The target is a LysM domain protein from Enterococcus.

Target sequence: MAKEKKASSKEENKKELSKTTQKTIHTVSEGETASEIATRYHMSLRKLLDLNELESSNQVTEGIRLLVE

Starting antibody Fv, with each chain numbered sequentially: VH: QVQLQQSGPRLVRPSQTLSLTCAISGDSGKPQLVFWSWIRQSPSRGLEWLGRTSISRYGSNDYAVSVKSRITVNPDTSRNQFTLQLNSVTPEDTALYYCARFDFQTPALDIWGQGTLVTVSS VL: QSALTQPASVSGSPGQSITISCTGTSSDIGDYDFVSWYQQHPDKAPKVLLYEVSKRASGVSSRFSGSKSGNTASLTISGLQAEDQADYHCSSLDSNFRTVFGGGTKLTVL

The two are predicted to dock like this:
């Protein structure tokens, strides 16, 4: 049985949904890099950028929303 | 700005396939992920999200559980359009059908087509 | 079933303020800020008013405001005008990030 997202009261915990079987939306935090996000969601940096139709990691800036798997 | 123009037949017989096309025109302005969506509206059910597609290489389709066994939404980037196919229709599928863009950055359905009233009847 | 609940109708007089509620669950409204609101005039497609609970879409009057508390989101229209007479739909994302809608609210301006 696929695991559901983690049940937590915090917004940050909700945004760290399990990616075993689902896509989710991740909002970039202050100082957070594209490489860190890719690592958190078990994606290559290239896959993360391609999934969001971005050409380079410097387009990943605080406050933007990324589709992650 | 981006505009969505719908086309397709307005009368479909039971057991046939409902097919609609949504043509995309205008300048989106940036390479940002959007989902191309189909929604329908009826007096008994209100607005009902049916499904979506993404045109990114790693994107995927997703569909409402209620229609998942019968629906396909396909992008056609070469013609700048996307389609809805709903198989095995019944009179319960009679509705006003909309295509719409889901803008990931809002997030919201920020641009809607004009609507197509489809009647399923003998 | 995880449809959002709105009142079927609301009415008000020109100049007044009215509020339309949209109640869901923790998984679609309570734990996330993905609520959006759409205005639909007769025979027209819906048009986005608000997104992310309280942010106004481009060109939308500041008379439209949004908020949420617990599992209930609210759309408030101040300074009610005749052209505000329309159907209003709330929307969010469910636990699988699929779009869900409320049943819609018919606003009558008396």
């Amino acid at each position: 049985m696929a695991k559901e997202k983690k049940a937590s009261s915090k917004e940050e915990n909700k945004k760290e949904l399990s990616k075993t079987t689902q896509k989710t939306i991740h909002t970039v935090s202050e100082g957070e890099t594209a490489s860190e996000i890719a690592t958190r969601y078990h994606m290559s940096l290239r896959k993360l950028l391609d999934l969001n139709e971005l050409e380079s990691s410097n387009q990943v800036t605080e406050g933007i929303r990324l589709l992650v798997e | 700005q981006v505009q969505l123009q719908q086309s397709g037949p307005r009368l479909v017989r039971p057991s046939q396939t409902l097919s609609l096309t949504c043509a995309i025109s205008g300048d989106s302005g940036k390479p940002q992920l959007v989902f191309w969506s189909w929604i329908r509206q009826s007096p008994s059910r209100g607005l009902e999200w049916l499904g979506r597609t993404s045109i990114s290489r790693y994107g995927s389709n997703d569909y409402a559980v209620s229609v998942k066994s019968r629906i396909t939404v396909n992008p056609d980037t070469s013609r700048n359009q996307f389609t809805l196919q709903l198989n095995s229709v019944t009179p319960e599928d009679t509705a006003l059908y909309y295509c719409a863009r889901f803008d990931f950055q809002t997030p919201a359905l920020d641009i809607w087509g004009q609507g197509t009233l489809v009647t399923v009847s003998s | 079933q995880s449809a959002l609940t709105q009142p079927a109708s609301v009415s008000g007089s020109p100049g007044q303020s009215i509020t339309i509620s949209c109640t869901g669950t923790s998984s679609d409204i309570g734990d996330y800020d993905f609520v959006s609101w759409y205005q639909q005039h007769p025979d027209k497609a819906p048009k986005v008013l608000l997104y992310e609970v309280s942010k106004r879409a481009s060109g939308v009057s500041s008379r439209f405001s949004g908020s949420k508390s617990g599992n209930t989101a609210s759309l408030t229209i101040s300074g009610l005008q005749a052209e505000d007479q329309a159907d209003y739909h709330c929307s969010s994302l469910d636990s699988n990030f699929r779009t869900v809608f409320g049943g819609g609210t018919k606003l009558t301006v008396l």

All structures and binding effects here are computed predictions that experiments would have to confirm.

What does heavy P31A do in CDR-H1?

Result: Predicted binding is about the same, so the starting sequence remains the working design. Heavy Pro31 has no steady target contact to lose. The variant cannot be placed reliably, leaving alanine's contacts uncertain.

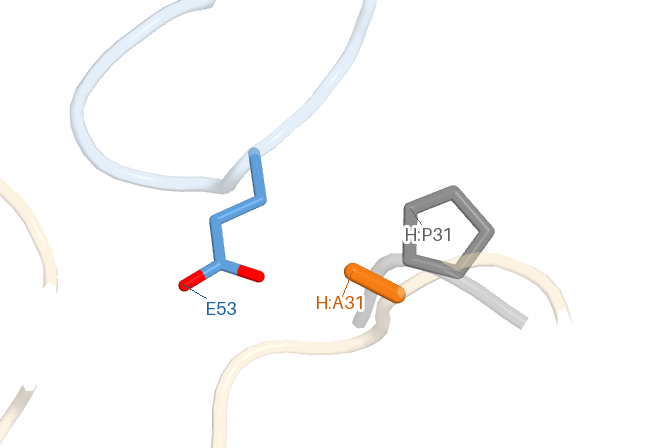
Heavy P31A overlaid on the earlier pose near target Glu53, with the old side chain gray, the new one orange and the target blue. Dashes in these pictures mark polar contacts in a single prediction; the text counts only contacts that most of the models share.

How does heavy P107R fare in CDR-H3?

Result: It is predicted to weaken binding and is dropped. Heavy Pro107 only grazes target Arg65, and the variant has no dependable pose. Arginine may repel that positive neighbor, or the loop may need proline's rigidity.

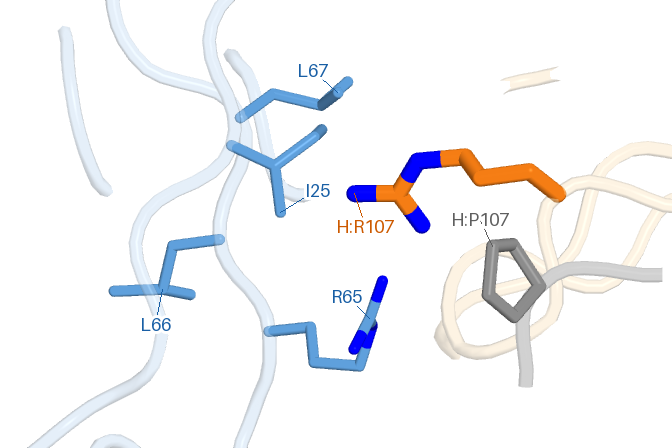
Heavy P107R beside target Ile25, Arg65, Leu66 and Leu67.

What happens with light D31Y in CDR-L1?

Result: This variant is predicted to bind more tightly and becomes the working design. Neither residue contacts the target steadily, so the benefit seems indirect. The pose shifts, bringing light Tyr32 against target Ile25 and light Phe34 against target Arg65, though it also puts positive light Lys55 near that arginine.

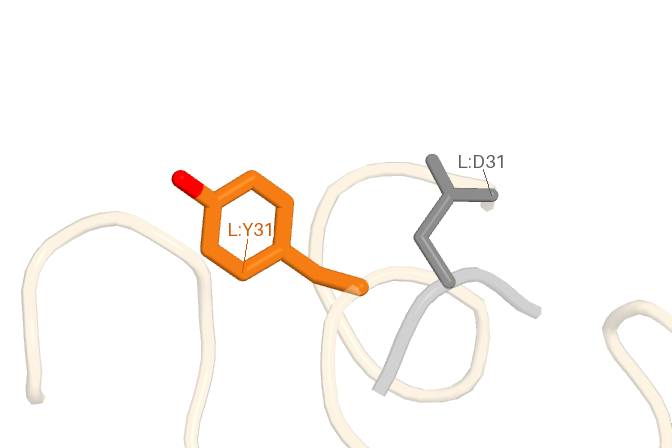
Light D31Y, with the old binder overlaid on the new pose and no target residue close enough to show.

What about pairing heavy Y58M with light F34E?

Result: The pair is predicted to bind worse and is set aside. Heavy Met58 keeps tyrosine's contacts with target Lys47, Asp50 and Leu51. Light Glu34 trades phenylalanine's packing on target Ile25 and Arg65 for a salt bridge to Arg65. Losing either aromatic ring could be responsible.

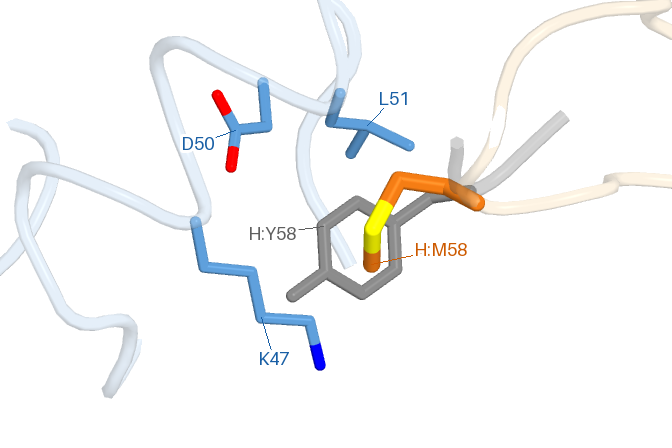
Heavy Y58M against target Lys47, Asp50 and Leu51.

How does light Y32H affect binding?

Result: Binding is predicted to weaken, so tyrosine stays. Light Tyr32 rests on target Ile25, whereas histidine finds no steady partner, and heavy Leu33 also loses contact with target Glu53. The smaller, more polar ring probably covers the hydrophobic isoleucine less well.

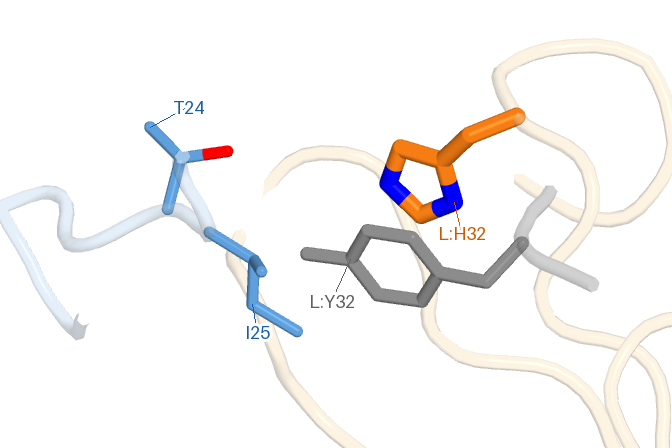
Light Y32H near target Thr24 and Ile25.

What comes of heavy Q105E in CDR-H3?

Result: The variant is predicted to bind far more weakly and is discarded. Heavy Gln105 lies against target Arg65, hydrogen bonding to its backbone and making another bond to it through its own backbone. Glutamate offers a complementary charge but lacks glutamine's hydrogen bond donor. That may explain the loss, although no reliable pose is available to check.

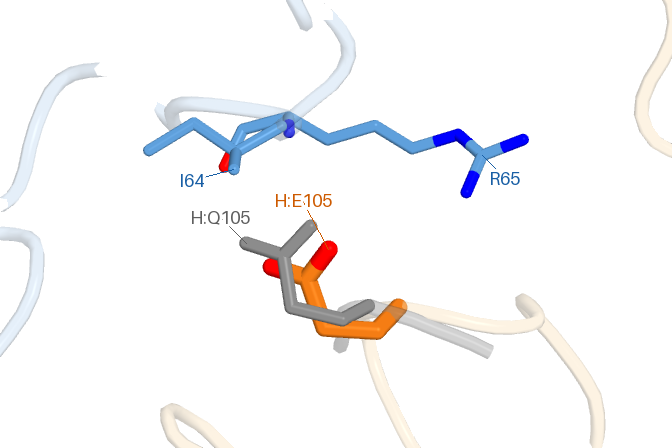
Heavy Q105E beside target Ile64 and Arg65.

What does removing a side chain with heavy Q32G do?

Result: The mutation is predicted to strengthen binding and joins the working design. Heavy Gln32 only brushes target Glu53, while glycine forms a backbone-to-backbone hydrogen bond with it. Heavy Leu33 gains a similar bond with target Asn52, and heavy Pro31 settles against target Leu54 and Gln59. Glycine's flexibility plausibly lets the two backbones align.

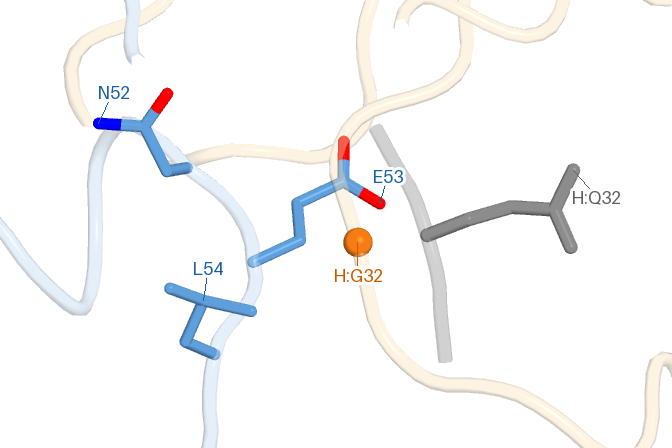
Heavy Q32G alongside target Asn52, Glu53 and Leu54.

How do heavy P31A and heavy I55P behave together?

Result: They are predicted to weaken binding, and neither is kept. Alanine gives up heavy Pro31's packing on target Leu54 and Gln59, merely skimming Glu53 and Gln59. Heavy Pro55 meets target Glu53 as isoleucine does, while heavy Ser56 gains a backbone hydrogen bond to that glutamate and heavy Leu33 loses contact with it. Heavy Pro31 now has contacts to lose, so either mutation could be at fault.

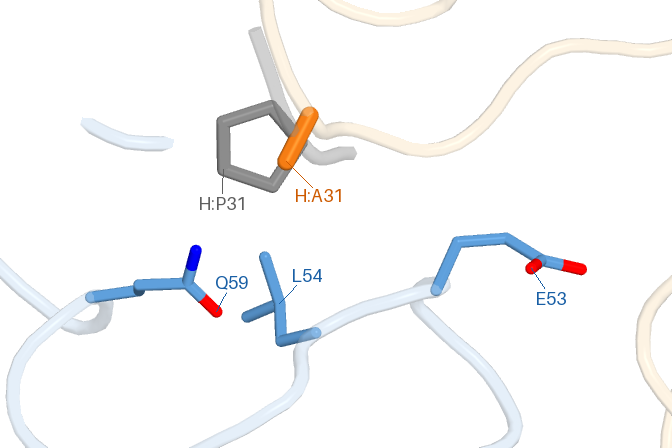
Heavy P31A near target Glu53, Leu54 and Gln59.

What is the effect of heavy S56R in CDR-H2?

Result: This variant is predicted to bind worse, so serine stays. Heavy Ser56 hydrogen bonds to the backbone of target Asp50 and touches Leu51. Arginine instead forms a salt bridge with target Glu53. Among other shifts, heavy Ile55 loses contact with that glutamate and heavy Pro31 with target Leu54, suggesting that the long side chain disturbs the local fit.

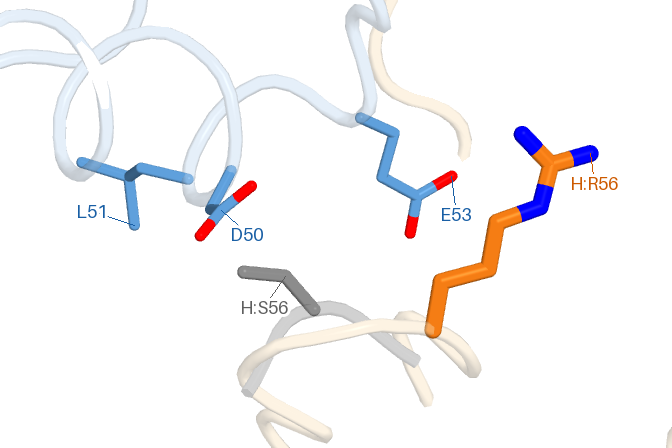
Heavy S56R among target Asp50, Leu51 and Glu53.

What if light Y32W is combined with light F97L?

Result: The combination is predicted to bind better, and both mutations enter the working design. Light Trp32 keeps tyrosine's contact with target Ile25. Light Leu97 spans target Lys23, Thr24 and Ile25, where phenylalanine meets only Ile25. Better coverage here may outweigh two lost contacts, heavy Pro31 with target Leu54 and heavy Tyr58 with target Leu51, but neither mutation can be credited alone.

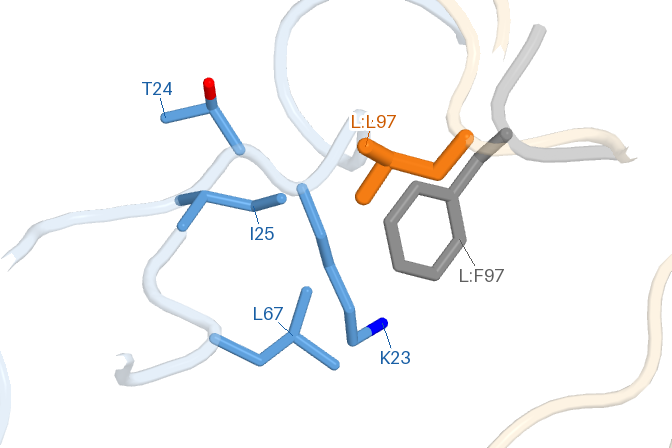
Light F97L with target Lys23, Thr24, Ile25 and Leu67.

Does heavy P31K change the picture?

Result: Predicted binding hardly moves, and proline is retained. Lysine exchanges proline's contact with target Gln59 for a salt bridge to target Glu55, apparently an even trade.

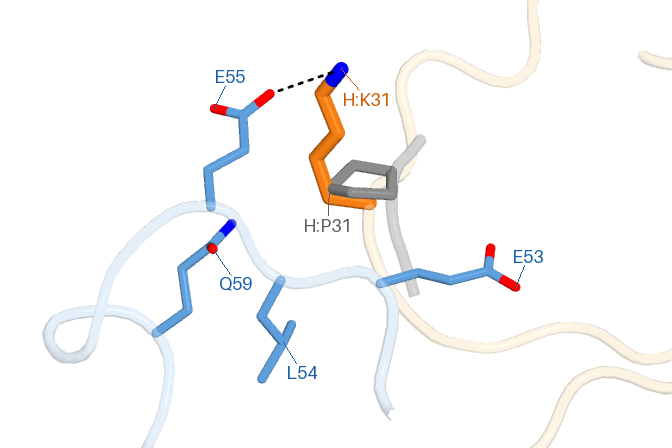
Heavy P31K near target Glu53, Leu54, Glu55 and Gln59.

And light N96K in CDR-L3?

Result: The variant is predicted to bind about as well, leaving the working design unchanged. Light Asn96 scarcely reaches target Gln22 and lysine has no steady partner, so little seems to be at stake.

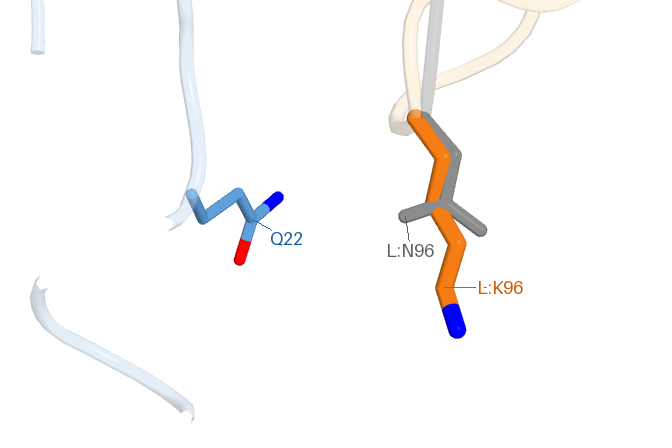
Light N96K near target Gln22.

What follows from heavy L33Y plus heavy R57W?

Result: Together they are predicted to weaken binding greatly, and both are dropped. Heavy Leu33 bonds to the backbone of target Asn52 and nestles against Asn52, Glu53 and Leu67. Heavy Arg57 forms a salt bridge with target Asp50, despite lying near positive Arg46. Bulky rings could crowd this area, and tryptophan cannot keep the bridge, but with two mutations and no trustworthy pose the cause stays open.

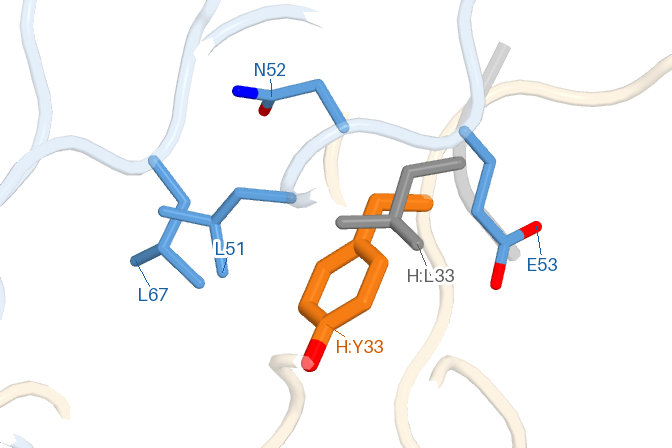
Heavy L33Y among target Leu51, Asn52, Glu53 and Leu67.

How does heavy L109F play out in CDR-H3?

Result: It is predicted to leave binding essentially unchanged and is not adopted. Neither leucine nor phenylalanine has steady contact with the target, which fits that outcome.

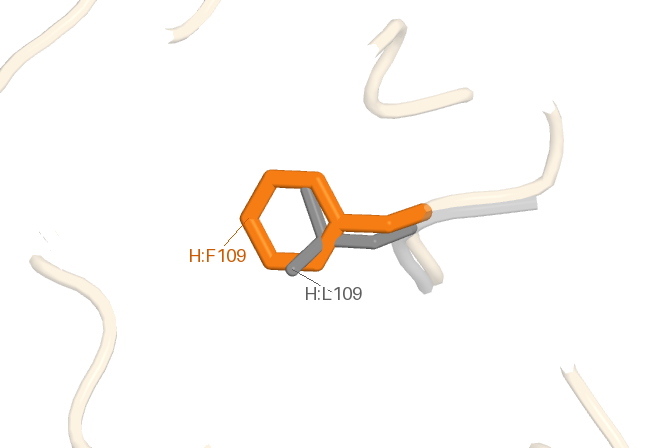
Heavy L109F, with no target residue close enough to show.

What does an aromatic ring do in heavy S56Y?

Result: The variant is predicted to bind more weakly and is set aside. Serine touches target Leu51, while tyrosine holds no steady contact. As with arginine, the larger side chain may not fit where serine sits.

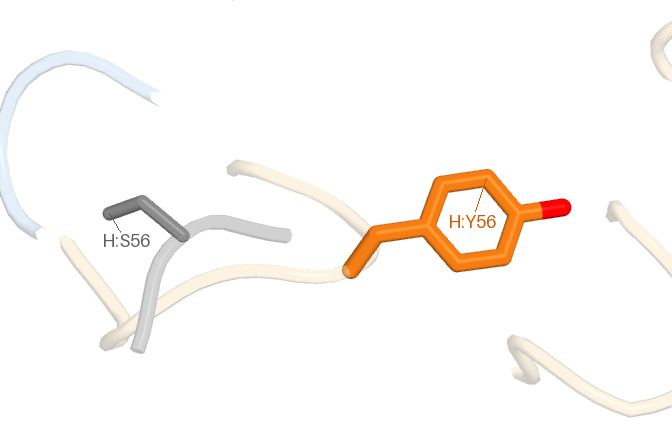
Heavy S56Y, with the old binder overlaid on the new pose and no target residue in range.

How do heavy P31H and heavy S56K fare as a pair?

Result: They are predicted to bind worse than the working design, which stands. Histidine keeps only a glancing contact with proline's partner, target Gln59, and lysine lies on target Glu53 instead of Leu51. Heavy Ser54 and Tyr58 gain contacts, but heavy Gly32 loses its backbone bond to target Glu53 and heavy Arg57 its salt bridge to target Asp50. Those losses probably dominate, whichever mutation causes them.

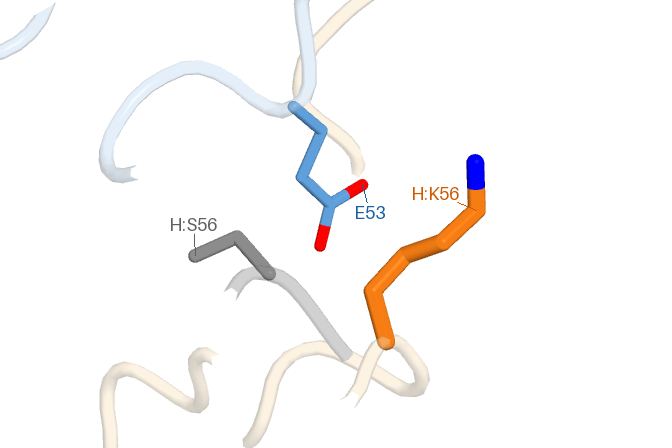
Heavy S56K near target Glu53, with the old binder overlaid on the new pose.

What happens when heavy S56Y comes with light S95R?

Result: Binding is predicted to weaken, so neither is carried forward. Heavy Tyr56 keeps serine's contact with target Leu51 this time, and light Arg95 just reaches target Gln22, where serine has no steady partner. These contacts do not explain the loss, though heavy S56Y is also unfavorable alone.

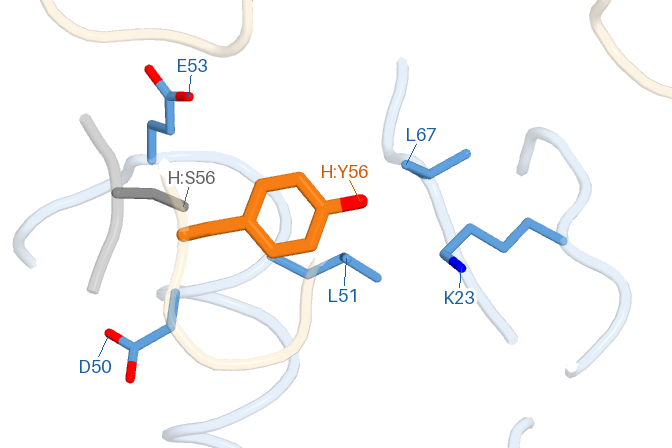
Heavy S56Y with target Lys23, Asp50, Leu51, Glu53 and Leu67.

The best design overall carries heavy Q32G with light D31Y, Y32W and F97L. It is predicted to bind far more tightly than the start, and its interface is modelled with confidence.

Final sequence: VH: QVQLQQSGPRLVRPSQTLSLTCAISGDSGKPGLVFWSWIRQSPSRGLEWLGRTSISRYGSNDYAVSVKSRITVNPDTSRNQFTLQLNSVTPEDTALYYCARFDFQTPALDIWGQGTLVTVSS VL: QSALTQPASVSGSPGQSITISCTGTSSDIGYWDFVSWYQQHPDKAPKVLLYEVSKRASGVSSRFSGSKSGNTASLTISGLQAEDQADYHCSSLDSNLRTVFGGGTKLTVL

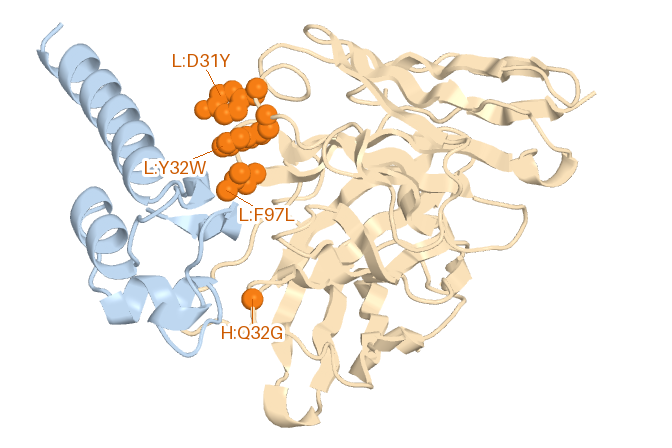
The final complex, with the target pale blue, the binder pale orange and side chains that differ from the start as orange spheres.

Against this target, the predictions favor hydrophobic cover over target Ile25, supplied by light Trp32, Phe34 and Leu97 and by heavy Phe104, which also lies along target Arg65, Leu66 and Leu67. Target Arg65 is held by neutral heavy Gln105 and a salt bridge from light Glu52. Tyrosine is preferred to aspartate at light position 31, apparently through its effect on the pose.

Along target residues 47 to 53, the predictions favor a close fit. Glycine at heavy position 32 and leucine at 33 pair with the target backbone, and a small serine at heavy position 56 sits against target Leu51. Heavy Arg57 and Tyr58 add a salt bridge and aromatic packing around target Asp50, although neither is varied alone.

The changes to avoid are glutamate at heavy 105, arginine at heavy 107, large side chains at heavy 56, histidine at light 32, and aromatic rings at heavy 33 and 57 together. A new salt bridge is no guarantee of tighter predicted binding, especially when it costs existing packing or hydrogen bonds.